Researcher: The target is the polar-differentiation response regulator DivK from Herbaspirillum: MDSLPARSGGAGKEDENVASKGKDKTVLVVEDHEDSRELLCEILEHSGLSVIAAANGIEAIERMQSQVPSVVLTDMSMPRMDGIELARYIKSHDRYGHIPVALISANLPAASAHFPEISAFLLKPCSVDHLLSTVAQLLR

The starting binder is a nanobody, numbered sequentially along its chain: QLQLVESGGGLVQAGGSMRLSCAASGTINEYLLGWHRQAPGKQRELVAKILIKKAKYDDSVKGRFTISRDNTKNTVYLQMNSLKVEDTAVYYCAAMSVLDPERIYWGQGTQVTVSS

Here is the predicted structure of the unmutated complex.
Amino acid sequence: MDSLPARSGGAGKEDENVASKGKDKTVLVVEDHEDSRELLCEILEHSGLSVIAAANGIEAIERMQSQVPSVVLTDMSMPRMDGIELARYIKSHDRYGHIPVALISANLPAASAHFPEISAFLLKPCSVDHLLSTVAQLLR
Amino acid sequence: QLQLVESGGGLVQAGGSMRLSCAASGTINEYLLGWHRQAPGKQRELVAKILIKKAKYDDSVKGRFTISRDNTKNTVYLQMNSLKVEDTAVYYCAAMSVLDPERIYWGQGTQVTVSS
């Protein structure tokens, strides 16, 4: 075991200001359908979150270079780079490996399947309330 | 499961106005809503769509048509002004959930006929 001490707790005053969590919180939405992407962004923005968007995994990576998100929401099926491939890239990356990734999918993974790169699964169709509660949980 | 019923169609003279309504069987708050149209012998085409607040229009209807939604009445509207003969079509209401874009709910359609 060679994990470095990442950050010592209590180095700032972060634990005194719950409201500061929302100020730095950006969700990256990765969805190839323009209508779905725009609607999802509007839902998240209406709930008070900052949102950046990408149409595929490659564009998502480009967006992350400009602005590091706090959570990634990605659809499973996308051209060029699917949601699993994107999650693996993020998790293996020195700068981004801590970012939780939620995968939006029409199918639950099989019980034998292991996706340690995925922090949450959102089964289609899901309610807006479930979407928002999942994002809120991942942002903690 | 969401059922959509259009109304308000009919015959109108060119230059006239008409308002279409689409009543939904349930809550529409979380849906992208739209109007499509299909002229005889043509494919169905998007006319207008509305997210929570943002509306988008096909170029052929910009400035003439306005889509709106009333979530308390579970209804979406299409106000059509300065109608042209080319606007003659069956108009369909559509709804799409953000998290299931492969399932689009369609109404039965309402005929709009614009006479010269």
């Amino acid at each position: 075991m060679d994990s470095l001490p990442a950050r010592s707790g209590g180095a700032g005053k972060e634990d005194e200001n719950v409201a500061s969590k929302g100020k730095d919180k950006t969700v990256l939405v990765v969805e190839d359908h323009e209508d779905s992407r725009e609607l999802l962004c509007e839902i998240l923005e209406h709930s008070g979150l900052s949102v950046i968007a990408a149409a595929n995994g490659i564009e998502a990576i480009e967006r992350m270079q400009s602005q590091v998100p706090s959570v990634v929401l990605t659809d499973m099926s996308m051209p060029r780079m699917d949601g699993i491939e994107l999650a693996r890239y993020i998790k293996s990356h020195d700068r981004y490996g801590h970012i939780p990734v939620a995968l939006i999918s029409a199918n639950l993974p099989a019980a034998s399947a292991h996706f340690p790169e995925i922090s949450a699964f959102l089964l289609k169709p899901c309610s807006v309330d479930h979407l928002l509660s999942t994002v809120a949980q991942l942002l903690r | 499961q969401l059922q959509l019923v259009e109304s308000g169609g009919g015959l109108v003279q060119a230059g006239g106005s008409m308002r279409l309504s689409c009543a939904a069987s349930g809550t529409i708050n979380e849906y992208l809503l739209g109007w499509h149209r299909q002229a005889p012998g043509k494919q169905r085409e998007l006319v207008a769509k509305i997210l929570i607040k943002k509306a988008k229009y096909d170029d052929s209807v910009k400035g003439r048509f306005t889509i709106s939604r009333d979530n308390t009445k579970n209804t979406v509207y299409l106000q059509m002004n300065s109608l042209k003969v080319e606007d003659t079509a069956v108009y369909y209401c559509a709804a799409m959930s953000v998290l299931d874009p492969e399932r689009i709910y369609w109404g039965q359609g309402t005929q709009v006929t614009v006479s010269s």

Modeller: All structures and binding outcomes here are predicted rather than measured.

Researcher: What's the verdict on E30->D + K53->G in the binder?

Modeller: Neutral, with predicted binding about unchanged. In CDR1, the shorter D30 still rests against target V128. In CDR2, G53 keeps the hydrogen bond to target E42, which comes from the backbone and needs no side chain. The start remains the running best.

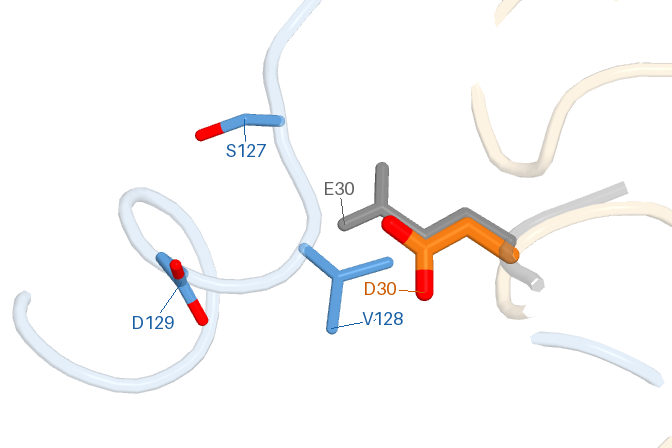
Binder E30->D near target S127, V128 and D129, with the old side chain gray, the new one orange and target residues blue. These views use one predicted model apiece and draw its polar contacts as dashes; only those that persist from model to model count as bonds in the text.

Researcher: Is K54->Y tolerated without loss of affinity?

Modeller: No, predicted affinity falls. K54 in CDR2 lies against target E42 and makes a backbone hydrogen bond to it. The variant cannot be placed reliably, but a flexible, positive side chain may suit this acidic patch better than a bulky ring.

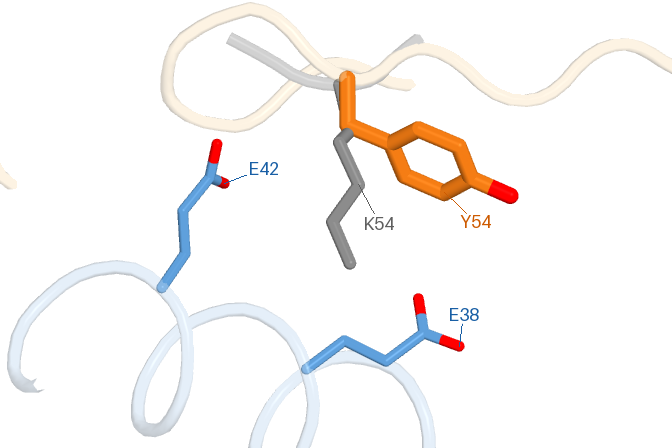
Binder K54->Y laid onto the earlier design's pose, beside target E38 and E42.

Researcher: Does L51->I + V98->A leave binding increased, decreased or unchanged?

Modeller: Essentially unchanged in the prediction, so the pair is not kept. I51 in CDR2 meets target E38, L39 and E42, as leucine does. In CDR3, V98 touches target S36, L39, L40 and I43, whereas A98 sits against L39 and forms a backbone hydrogen bond to S36. Binder K53 and K54 lose their backbone bonds to target E42, while K54 gains a salt bridge to it, so gains and losses may cancel.

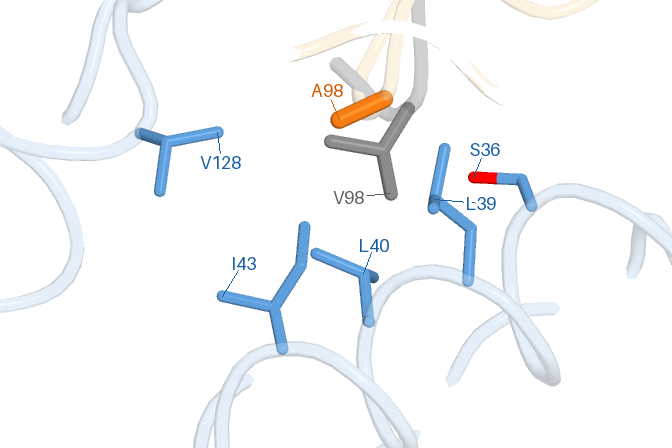
Binder V98->A among target S36, L39, L40, I43 and V128.

Researcher: What's the likely effect of Y31->P?

Modeller: A predicted loss in binding. Y31 only grazes target L39, and the variant's placement is uncertain, so contacts explain little. Proline may distort the CDR1 backbone.

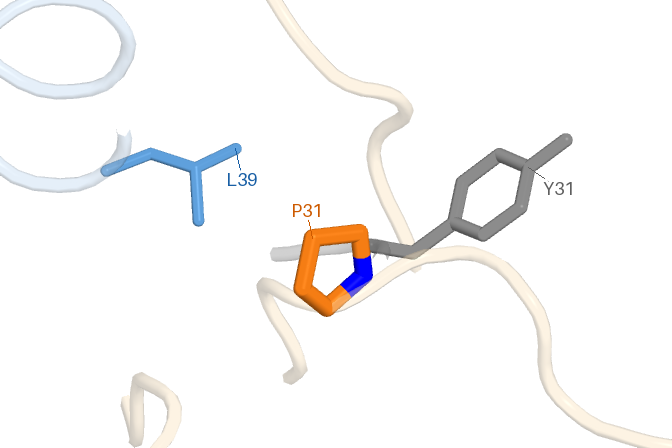
Binder Y31->P beside target L39.

Researcher: What's the verdict on I52->E + P101->Y?

Modeller: Unfavourable, with weaker predicted binding. I52 in CDR2 nestles against target E42 and I43 and bonds to E42 through its backbone, while P101 in CDR3 touches target S36. No dependable pose emerges. An acid beside E42 could be responsible, as could a large ring near S36.

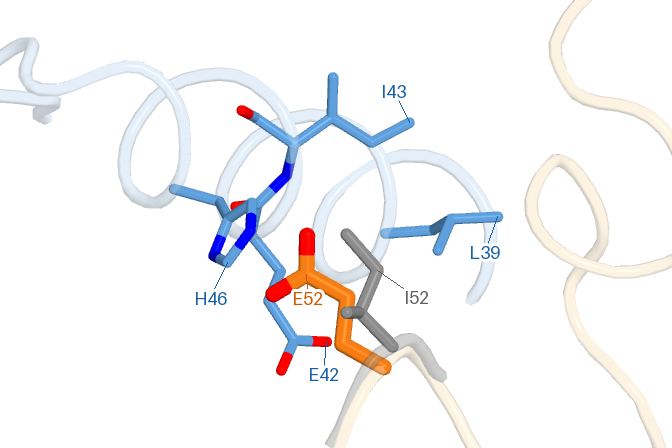
Binder I52->E laid onto the earlier design's pose, with target L39, E42, I43 and H46.

Researcher: Is V98->A tolerated on its own?

Modeller: Yes, and predicted affinity improves greatly, making this the running best. Alanine gives up valine's contact with target I43, keeps L39 and L40, and gains the backbone hydrogen bond to S36. Binder I52 now reaches target L39, and binder L99 reaches target L131. The smaller side chain probably lets CDR3 settle closer to the helix, a benefit that L51->I appears to offset in the earlier pair.

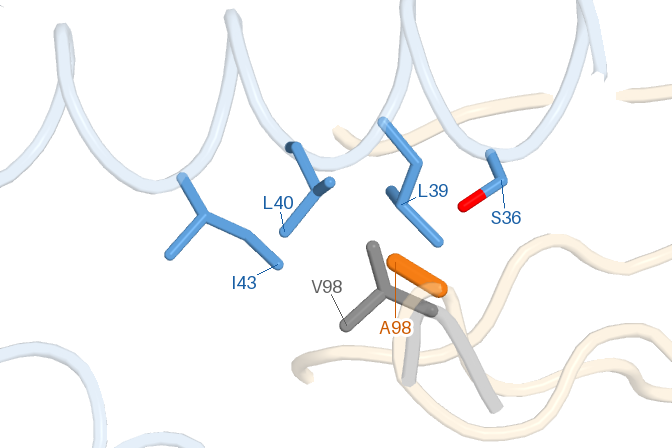
Binder V98->A with target S36, L39, L40 and I43.

Researcher: How would you classify K56->Y?

Modeller: Predicted binding is about unchanged, and K56 stays. This CDR2 lysine forms a salt bridge with target E38, which tyrosine merely brushes. Binder L51 also loses contact with target E42, and binder L99 with target L131. The bridge seems dispensable.

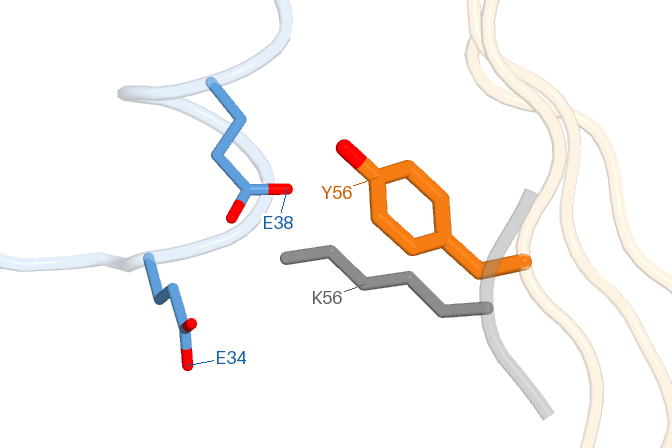
Binder K56->Y near target E34 and E38.

Researcher: What should I expect from E30->I?

Modeller: Weaker modelled binding. E30 touches target V128 and lies near the like-charged D129. Isoleucine removes that repulsion and contacts both S127 and V128, so the contacts don't explain the loss. This spot may prefer a polar side chain.

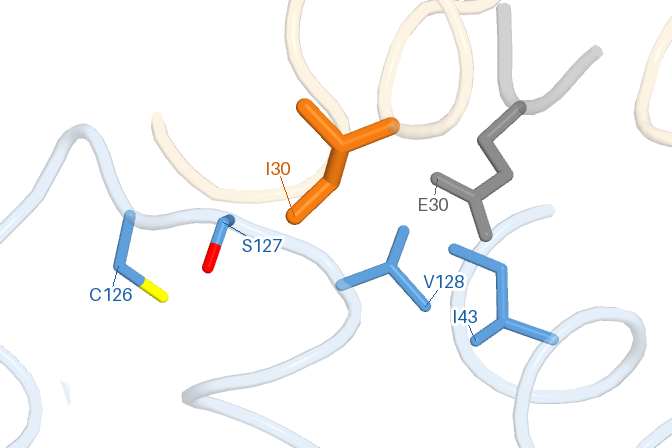
Binder E30->I with target I43, C126, S127 and V128.

Researcher: And the verdict on L32->I?

Modeller: Strongly unfavourable, with much weaker predicted binding. L32 in CDR1 leans on target D35, and isoleucine keeps that contact and adds L39. Target S36 loses packing with binder M96 and gains it with binder A98. These modest shifts don't account for so large a drop, though branching next to the backbone may fit poorly here.

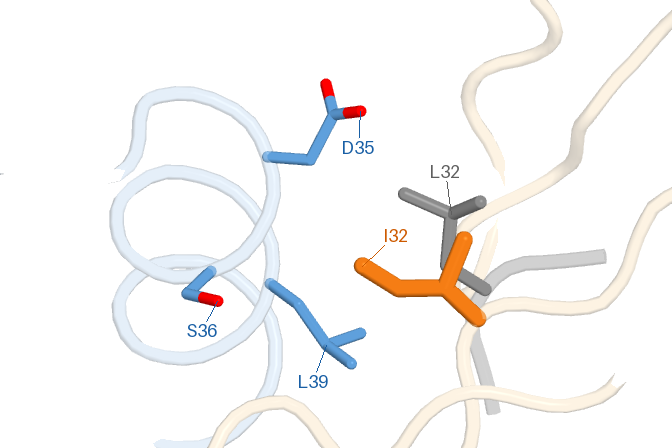
Binder L32->I beside target D35, S36 and L39.

Researcher: Is L51->I + K53->D tolerated?

Modeller: No, computed affinity drops. I51 retains leucine's contacts, but D53 loses the backbone bond to target E42 and only skims H46. Binder I52 loses its own bond to E42 and its contact with target L39, although binder K54 gains a salt bridge with E42. A loosened backbone grip may be the cost, but neither edit can be singled out.

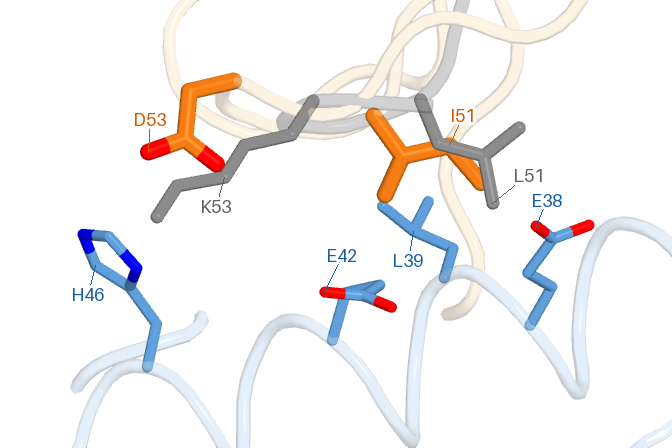
Binder L51->I + K53->D with target E38, L39, E42 and H46.

Researcher: Does L51->G + M96->R raise binding, lower it or leave it alone?

Modeller: It leaves predicted binding about level, so the running best stands. G51 gives up nearly all of leucine's contact with target E38, L39 and E42. In CDR3, M96 touches target D35 and S36, whereas R96 forms a salt bridge with D35 and lies against H33, hydrogen bonding to it. Binder D100 picks up target K124, but binder I52 loses target L39 and binder A98 loses target L40. These trades may balance.

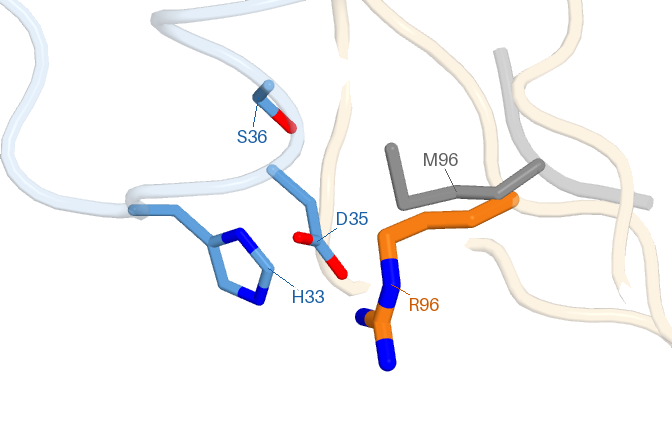
Binder M96->R near target H33, D35 and S36.

Researcher: What's the likely effect of L32->F?

Modeller: A large predicted loss. Leucine fits against target D35, while the phenylalanine variant finds no convincing pose. Together with L32->I, this suggests that the site needs leucine's shape and that hydrophobicity alone is insufficient.

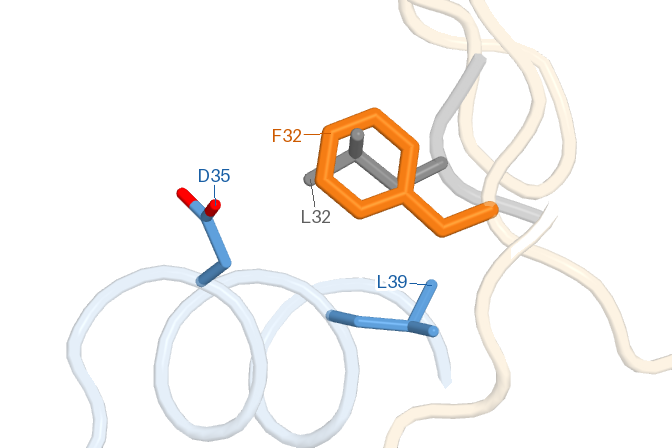
Binder L32->F beside target D35 and L39.

Researcher: What's the verdict on E30->R?

Modeller: Favourable: predicted binding improves, and the edit joins V98->A in the running best. Arginine keeps the contact with target V128 and forms a salt bridge with D129. Turning repulsion into attraction probably explains the gain.

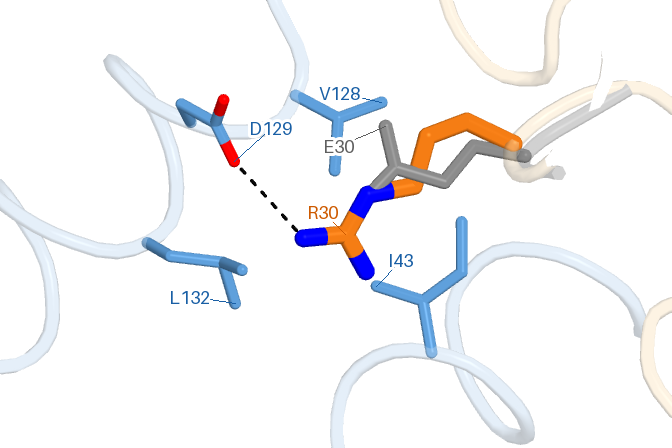
Binder E30->R with target I43, V128, D129 and L132.

Researcher: Does affinity hold up with R30->V + A98->S?

Modeller: No, predicted affinity falls sharply, and there is no trustworthy pose. Valine cannot make arginine's salt bridge with target D129, and serine brings a hydroxyl where alanine meets the nonpolar target L39 and L40. Either or both could be responsible.

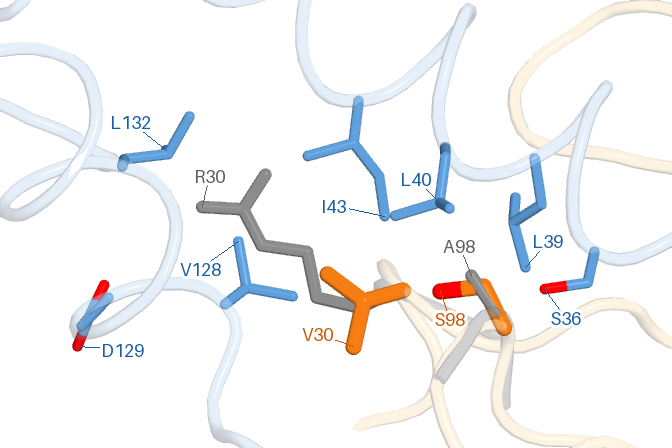
Binder R30->V + A98->S with target S36, L39, L40, I43, V128, D129 and L132.

Researcher: How would you classify L51->G + K53->E?

Modeller: Predicted binding is increased, and both edits enter the running best. G51 again sheds leucine's packing, staying in faint contact with target L39 and E42. E53 keeps the backbone bond to E42 but loses the contact that K53 by now makes with target H46. Contacts don't explain the gain, and neither edit appears alone. Glycine may let CDR2 relax while its backbone stays attached.

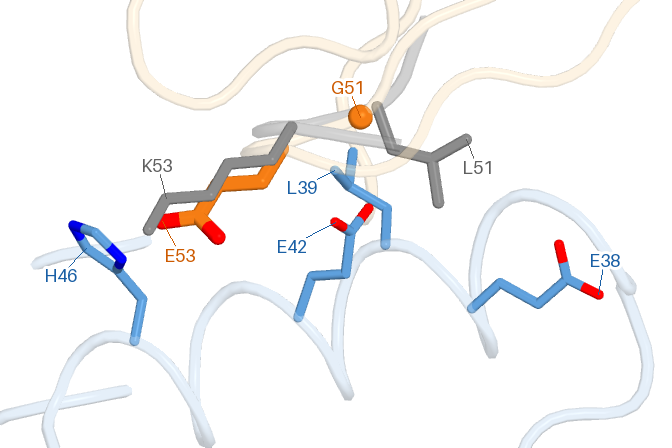
Binder L51->G + K53->E with target E38, L39, E42 and H46.

Researcher: Which design is best overall?

Modeller: The one carrying E30->R + L51->G + K53->E + V98->A, which has a confidently modelled interface and far better predicted binding than the start: QLQLVESGGGLVQAGGSMRLSCAASGTINRYLLGWHRQAPGKQRELVAKIGIEKAKYDDSVKGRFTISRDNTKNTVYLQMNSLKVEDTAVYYCAAMSALDPERIYWGQGTQVTVSS

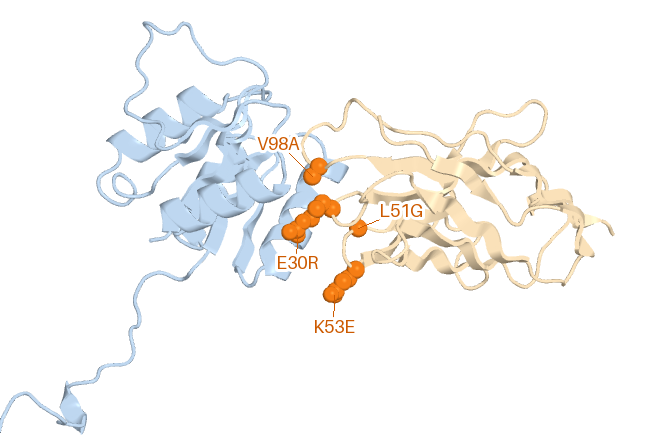
The whole final complex, with the target pale blue, the binder pale orange and side chains that differ from the start as orange spheres.

Researcher: What does this target want from a binder?

Modeller: The predictions favour a close fit along the target helix bearing D35 through H46. On the binder, that means a small alanine at 98 against target L39 and L40, leucine at 32 against D35, and backbone hydrogen bonds from positions 52 to 54 to target E42, with nonpolar I52 covering L39 and I43. Glycine at 51 and glutamate at 53 are favoured as a pair. Binder K49 and K56 form salt bridges with target D35 and E38, though K56 seems replaceable.

On the neighbouring patch, the predictions favour arginine at binder position 30 to pair with target D129, while binder L99 supplies hydrophobic contact with target L40, C126, V128 and L131.

They disfavour isoleucine or phenylalanine at binder position 32, isoleucine at 30, proline at 31 and tyrosine at 54, along with the pairs I52->E + P101->Y, L51->I + K53->D and R30->V + A98->S.